# A nanobody against an arrestin-like domain

The starting design is a nanobody that lies across several strands of its target, an arrestin-like N-terminal domain-containing protein from Thermogutta sp. All structures here are computer models, and every binding outcome is predicted from them, not measured.

Target sequence: MEPTILVRLDSPRTTFQPGETLSGEFRLEGATREQLRAVELSVLWYTDGKGDQDLHVRHFERWAPETGDVIIPGRAFRFSTVLPKSPLSYDGLILRIRWCLRLRVFLKEGGEVHEEIPFRLGRTAPARVKLA

Starting nanobody: EVQLVESGGGLVQAGGSLRLSCAASGSISNFFVSRWYRQAPGKQRELVASILRDGTTEYVDSVKGRFTISRDNAENTLYLQMNSLKPEDTAVYYCWDIDLGRDSKDYWGQGTQVTVSS

Here is the predicted structure of the unmutated complex.
């Protein structure tokens, strides 16, 4: 009854450079078209650490029958977006900047399933702690 | 409670212009994607234009070069500037926003009528 989200990136890498294309495909299994209220795909970054999480979307796609969109379970759907120059991923002790691809599937009966694939943007090594 | 209210619709002759506004009321801090949709009589609601928080825009092909989506974050207002209007643009126009936080919630306005006469 609960759908499964299958995601495959065209590149097996977990680190991308600014200006590169993030691309791949997804498909939904274990659900019928009639069960789906909406499917959302986001490429986004957010802050992680102290204070409120700040979230920014770089790429967004949504399929919903109410707006005339077609989504067919079992069929592969392609996505592609050019990654920006900034912000780069950052692994500070107090603040972190994290990037991910997020898929969310909403059911008409209620509830959701999701898949999140983290990745790094940029070549910057993790921040080093300055000891004594 | 968040409410979206469209304004600026009306009757205009072909070739004319209109500017639609969508004001958000209530406490709003987390909108990340804003869109305009339209629905002509007897047709499904369709995407017209989309704007991301960073200013990135997207348009359906039939309005590219004629329509401009913009957002004033200080005023919490979404705009659609519609130029070179055609009778085919006649529809009810809806604004739409989504909060992509933990509970992902989208909001619809009630719509504003745009009628383009020959």
């Amino acid at each position: 009854m609960e759908p499964t989200i299958l995601v495959r990136l065209d590149s097996p890498r977990t680190t991308f450079q600014p200006g590169e294309t993030l691309s791949g495909e997804f498909r939904l299994e274990g659900a019928t078209r009639e069960q789906l209220r909406a499917v959302e795909l986001s490429v986004l970054w957010y802050t992680d650490g102290k204070g409120d999480q700040d979230l920014h979307v770089r790429h967004f796609e949504r399929w919903a029958p109410e707006t005339g969109d077609v989504i067919i379970p079992g069929r592969a759907f392609r996505f592609s977006t050019v990654l920006p120059k900034s912000p780069l991923s950052y692994d500070g002790l107090i603040l972190r900047i994290r990037w991910c691809l997020r898929l969310r599937v909403f059911l008409k009966e209620g509830g959701e399933v999701h898949e999140e694939i983290p990745f790094r943007l940029g070549r910057t090594a993790p921040a080093r702690v300055k000891l004594a | 409670e968040v409410q979206l209210v469209e304004s600026g619709g009306g009757l205009v002759q072909a070739g004319g212009s209109l500017r639609l506004s969508c004001a958000a009321s209530g406490s709003i801090s987390n909108f990340f994607v804003s869109r305009w949709y339209r629905q002509a009589p007897g047709k499904q609601r369709e995407l017209v234009a989309s704007i991301l928080r960073d200013g990135t825009t997207e348009y359906v092909d039939s309005v590219k070069g004629r329509f401009t989506i913009s957002r004033d974050n200080a005023e919490n207002t979404l705009y659609l500037q519609m130029n070179s209007l055609k009778p085919e643009d006649t529809a009810v126009y809806y604004c739409w926003d989504i909060d992509l936080g933990r509970d992902s919630k989208d909001y619809w306005g009630q719509g504003t009528q745009v009628t383009v006469s020959s």

Numbering runs sequentially along each chain, not by an antibody scheme. The binder's CDR1 and CDR3 loops cover target Leu55, Val57 and Phe60, with CDR3 also reaching target Arg62 and Arg104. CDR2 meets target Arg58 and the backbone of target Leu55, while the framework rests on the target loop around Thr67. Each candidate makes a replacement in the binder and is compared with the incumbent, the best design so far.

## CDR1 and CDR3 over the strands

What does R35E do in CDR1? Predicted binding is far weaker. Binder Arg35 lies against target Phe60, and with glutamate the model finds no reliable placement for the nanobody. Arginine's long chain and flat, charged tip plausibly suit an aromatic ring better than a short acid does.

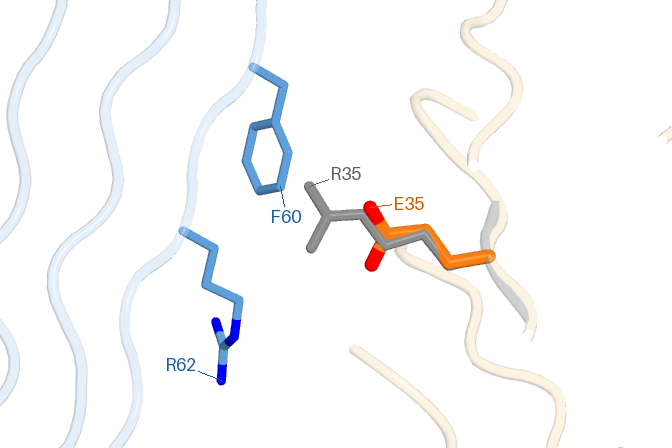
R35E, laid onto the earlier design's pose near target Phe60 and Arg62, with the old side chain gray, the new one orange and target residues blue. The close-ups each come from a single predicted structure, whose polar contacts are dashed; the text follows the consensus of the predictions, so the two can differ.

How does G101R fare in CDR3? It comes out ahead in the prediction and becomes the incumbent. The glycine only grazes target Arg104, and the arginine only grazes target Gln53 and Leu55. Such faint contacts do not explain the gain.

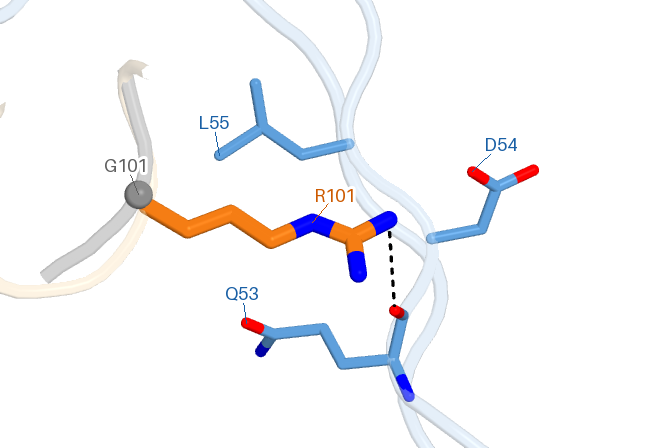
G101R with target Gln53, Asp54 and Leu55.

What about L100R, next door? The calculation strongly disfavors it. Binder Leu100 covers target Val57 and Phe60, whereas the arginine version has no dependable docked arrangement. Burying a charge against this nonpolar patch is probably costly.

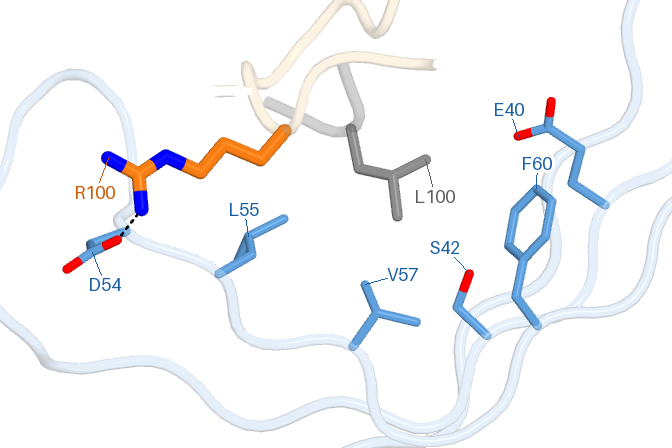
L100R with target Glu40, Ser42, Asp54, Leu55, Val57 and Phe60.

What happens with V33K in CDR1? It is predicted to bind much worse. Binder Val33 sits against target Phe60, and with lysine the complex can no longer be placed with confidence. A long, charged side chain likely fits poorly where a compact hydrocarbon meets the ring.

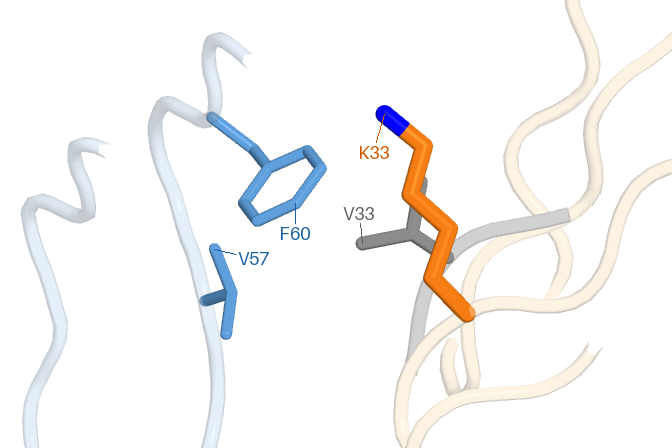
V33K with target Val57 and Phe60.

## Around target Arg104 and Phe60

Does S104V change anything in CDR3? Predicted binding is about the same, so the incumbent stays. Binder Ser104 hydrogen-bonds to target Glu40 and Arg104 and touches target Phe106; valine simply leans on the latter pair. Elsewhere, binder Asp106 gains a salt bridge to target Arg37, binder Leu100 leaves target Phe60, and binder Arg102 loses its backbone bond to target Arg104. Gains and losses may cancel.

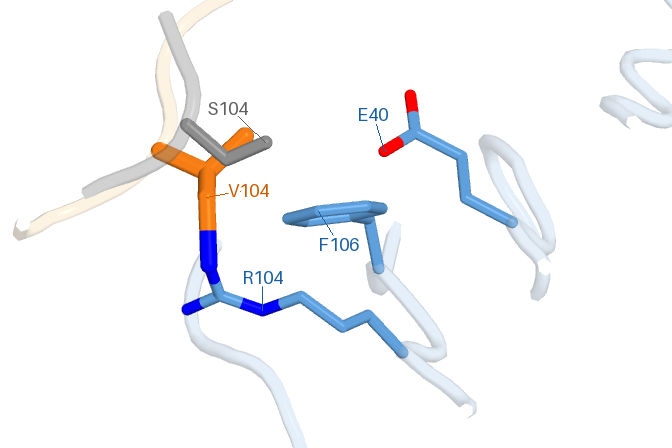
S104V with target Glu40, Arg104 and Phe106.

And I98V, in the same loop? The calculation favors it, and it joins G101R in the incumbent. Isoleucine only brushes target Glu40 and Phe60, while the smaller valine settles against Phe60, perhaps letting the loop seat better. Binder Val33 now reaches target Val57, and binder Leu100 exchanges target Phe60 for Leu55. Binder Ser104 trades its side-chain hydrogen bonds for a backbone bond to target Arg104.

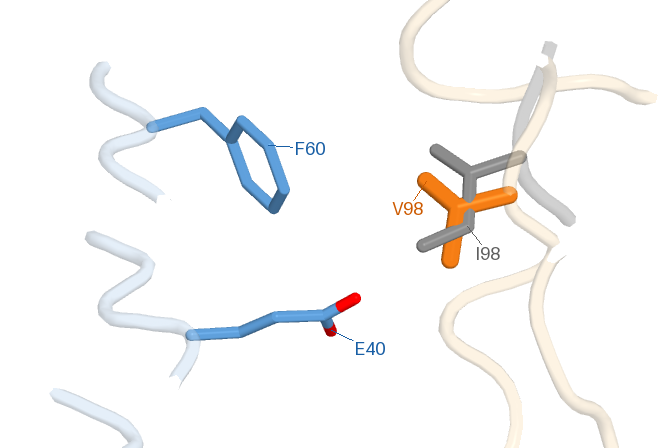
I98V with target Glu40 and Phe60.

Where does R35G land? It comes out far behind in the prediction. Glycine gives up the arginine's contact with target Phe60 and makes no lasting one of its own. Binder Asp106 also loses a salt bridge to target Arg37 and nears the like-charged target Glu40, while framework contacts rearrange. Since glutamate fares badly here too, losing the arginine is the likely common cause.

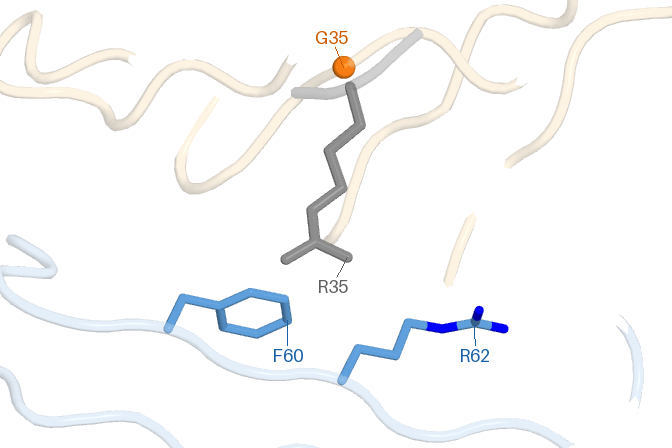
R35G with target Phe60 and Arg62.

What comes of R102K in CDR3? The prediction is essentially level, and arginine stays. Binder Arg102 just skims target Arg104 and Glu112, while lysine hydrogen-bonds to target Arg104 through its backbone. That bond needs no particular side chain, which may be why either basic residue serves.

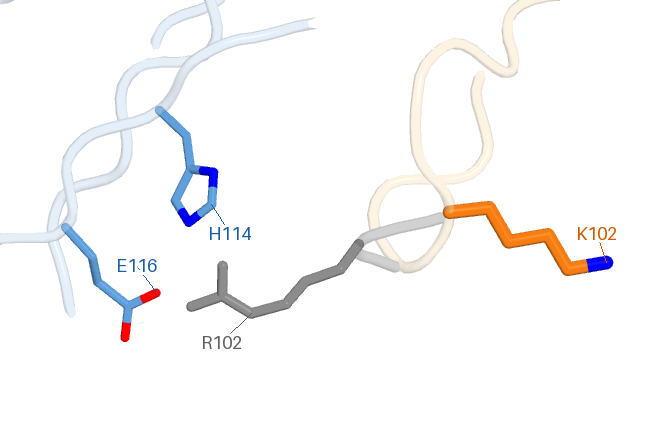
R102K with target His114 and Glu116.

## From target Asp54 to Arg62

How does R53Y perform in CDR2? Predicted binding is weaker. Binder Arg53 forms a salt bridge with target Asp54 and a hydrogen bond to the backbone of target Leu55. Tyrosine loses both and rests on target His56, apparently a poor exchange for a positive charge beside an acid.

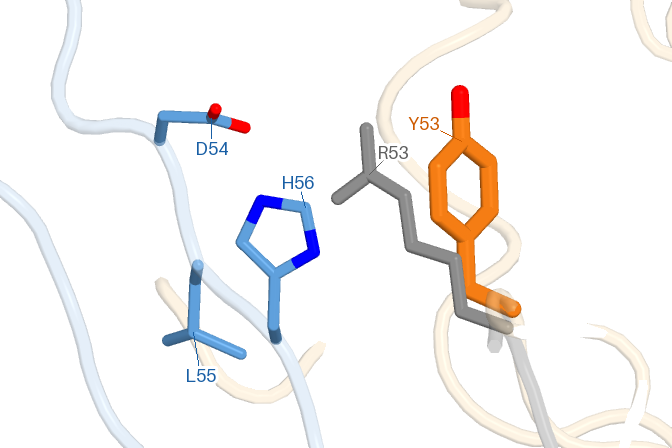
R53Y with target Asp54, Leu55 and His56.

What is the effect of W96Y in CDR3? It is disfavored by the calculation. Binder Trp96 spans target Phe60 and Arg62. Tyrosine keeps the Arg62 contact and hydrogen-bonds to it and to target Glu40, but leaves Phe60. Binder Asp106 also approaches target Glu40, and binder Trp108 leaves target Thr67. The new bonds seem not to repay the loss of the broad ring.

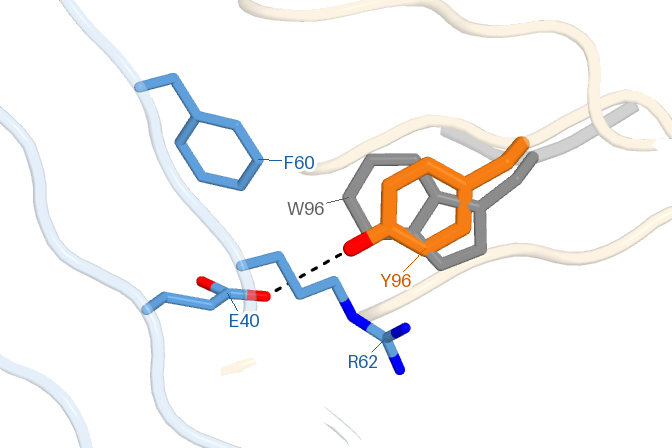
W96Y with target Glu40, Phe60 and Arg62.

How does F32L compare in CDR1? It is predicted to bind worse. Both side chains touch target Leu55, though with leucine binder Ser104 loses its backbone bond to target Arg104. A flat aromatic ring may fill this spot better than a branched chain.

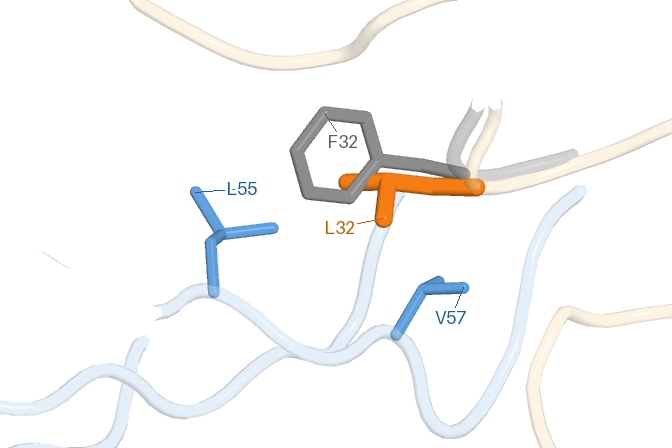
F32L with target Leu55 and Val57.

What does R53H bring to CDR2? This candidate comes out behind in the prediction. Histidine loses the bonds to target Asp54 and Leu55 and scarcely reaches target His56; binder Leu100 also slips off target Leu55. Shorter and mostly uncharged, it supports the inference from tyrosine that arginine's reach and charge matter.

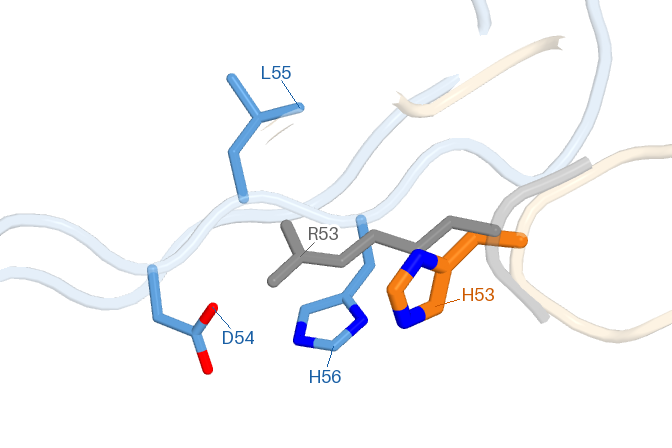
R53H with target Asp54, Leu55 and His56.

What follows from V33I in CDR1? Predicted binding weakens. Isoleucine contacts target Val57 and Phe60 just as valine does, while binder Ser104 switches from backbone to side chain in bonding to target Arg104. The contacts offer no clear cause, though this result and the one for lysine suggest limited room.

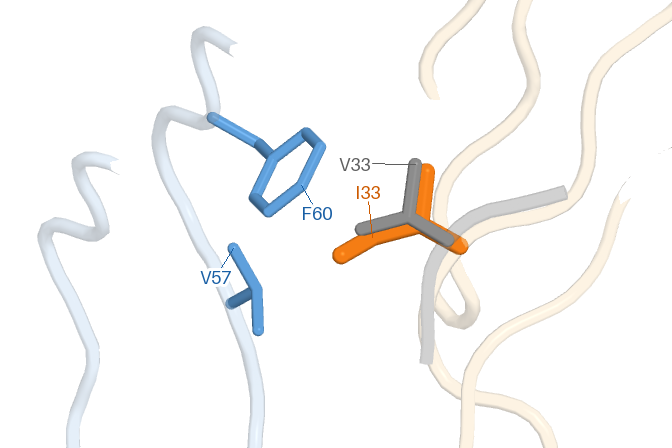
V33I with target Val57 and Phe60.

And F32Y, beside it? The calculation shows no real preference, so phenylalanine remains. Tyrosine lies against target Leu55 in the same way. Taken with the leucine result, this suggests that the ring matters and an added hydroxyl is tolerated.

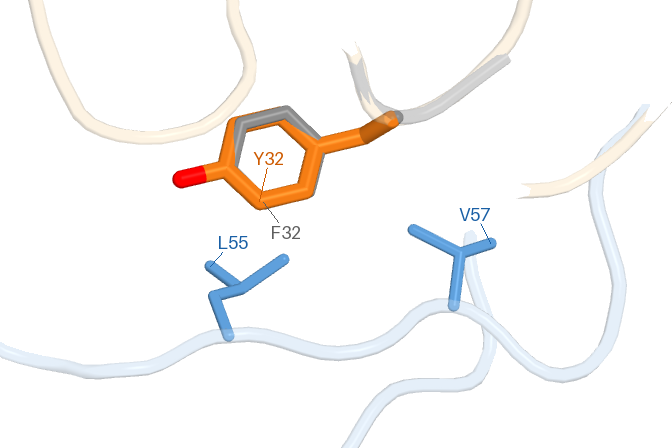
F32Y with target Leu55 and Val57.

## Along CDR2 and CDR3

What does L52W do in CDR2? It is predicted to bind far worse. Binder Leu52 nestles against target Arg58, and with tryptophan the model gives no trustworthy complex. The bulky ring may not fit, although a clash can only be inferred.

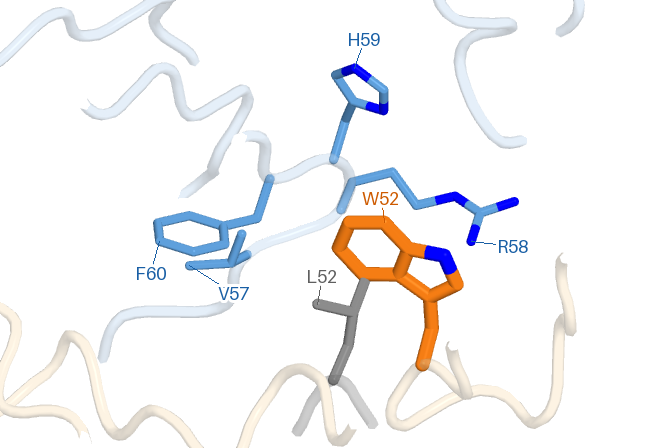
L52W with target Val57, Arg58, His59 and Phe60.

How does D103G turn out in CDR3? Predicted binding is stronger, making this the incumbent. Neither aspartate nor glycine keeps a contact with the target. However, binder Asp99 gains a backbone hydrogen bond to target Arg104, even as binder Asp106 nears the like-charged target Glu40. The benefit is probably indirect, perhaps because glycine lets the loop turn more easily.

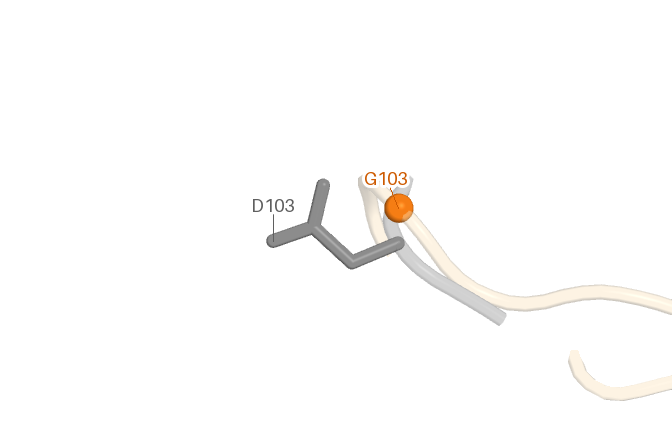
D103G, with no target residue close enough to be drawn.

## The interface as a whole

The best design overall carries G101R, I98V and D103G, all in CDR3. It is predicted to bind far better than the starting design, with a confidently modeled interface.

Final nanobody: EVQLVESGGGLVQAGGSLRLSCAASGSISNFFVSRWYRQAPGKQRELVASILRDGTTEYVDSVKGRFTISRDNAENTLYLQMNSLKPEDTAVYYCWDVDLRRGSKDYWGQGTQVTVSS

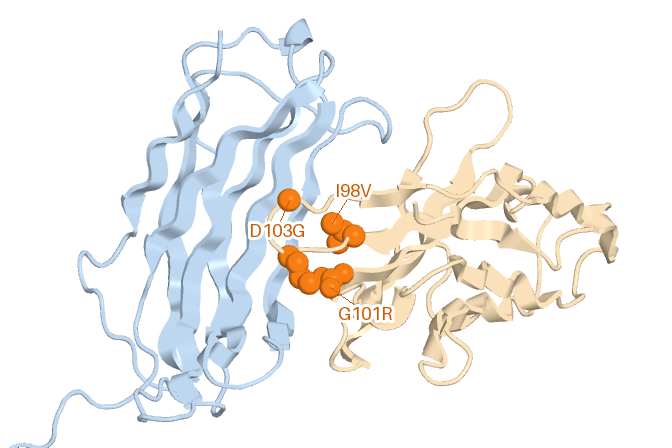
The whole final complex, with the target pale blue, the binder pale orange and side chains that differ from the start as orange spheres.

The predictions favor close-fitting cover over target Leu55, Val57 and Phe60. In the binder, that means an aromatic ring at 32, compact valines at 33 and 98, leucine at 100, and the broad surfaces of Arg35 and Trp96 against target Phe60.

Around this patch, they favor keeping binder Arg53 for target Asp54, and binder Leu52 against target Arg58. Salt bridges from binder Asp54 to target Arg58 and from binder Asp106 to target Arg37 and Arg62 complete the modeled rim, along with framework contacts near target Thr67, though none is tested directly. CDR3 holds target Arg104 through its backbone and does better with arginine at 101 and glycine at 103, while binder positions 102 and 104 tolerate the alternatives tried.

The predictions argue against positive charges at binder positions 33 and 100, extra bulk at 33 or 52, and giving up Arg35, Arg53 or Trp96.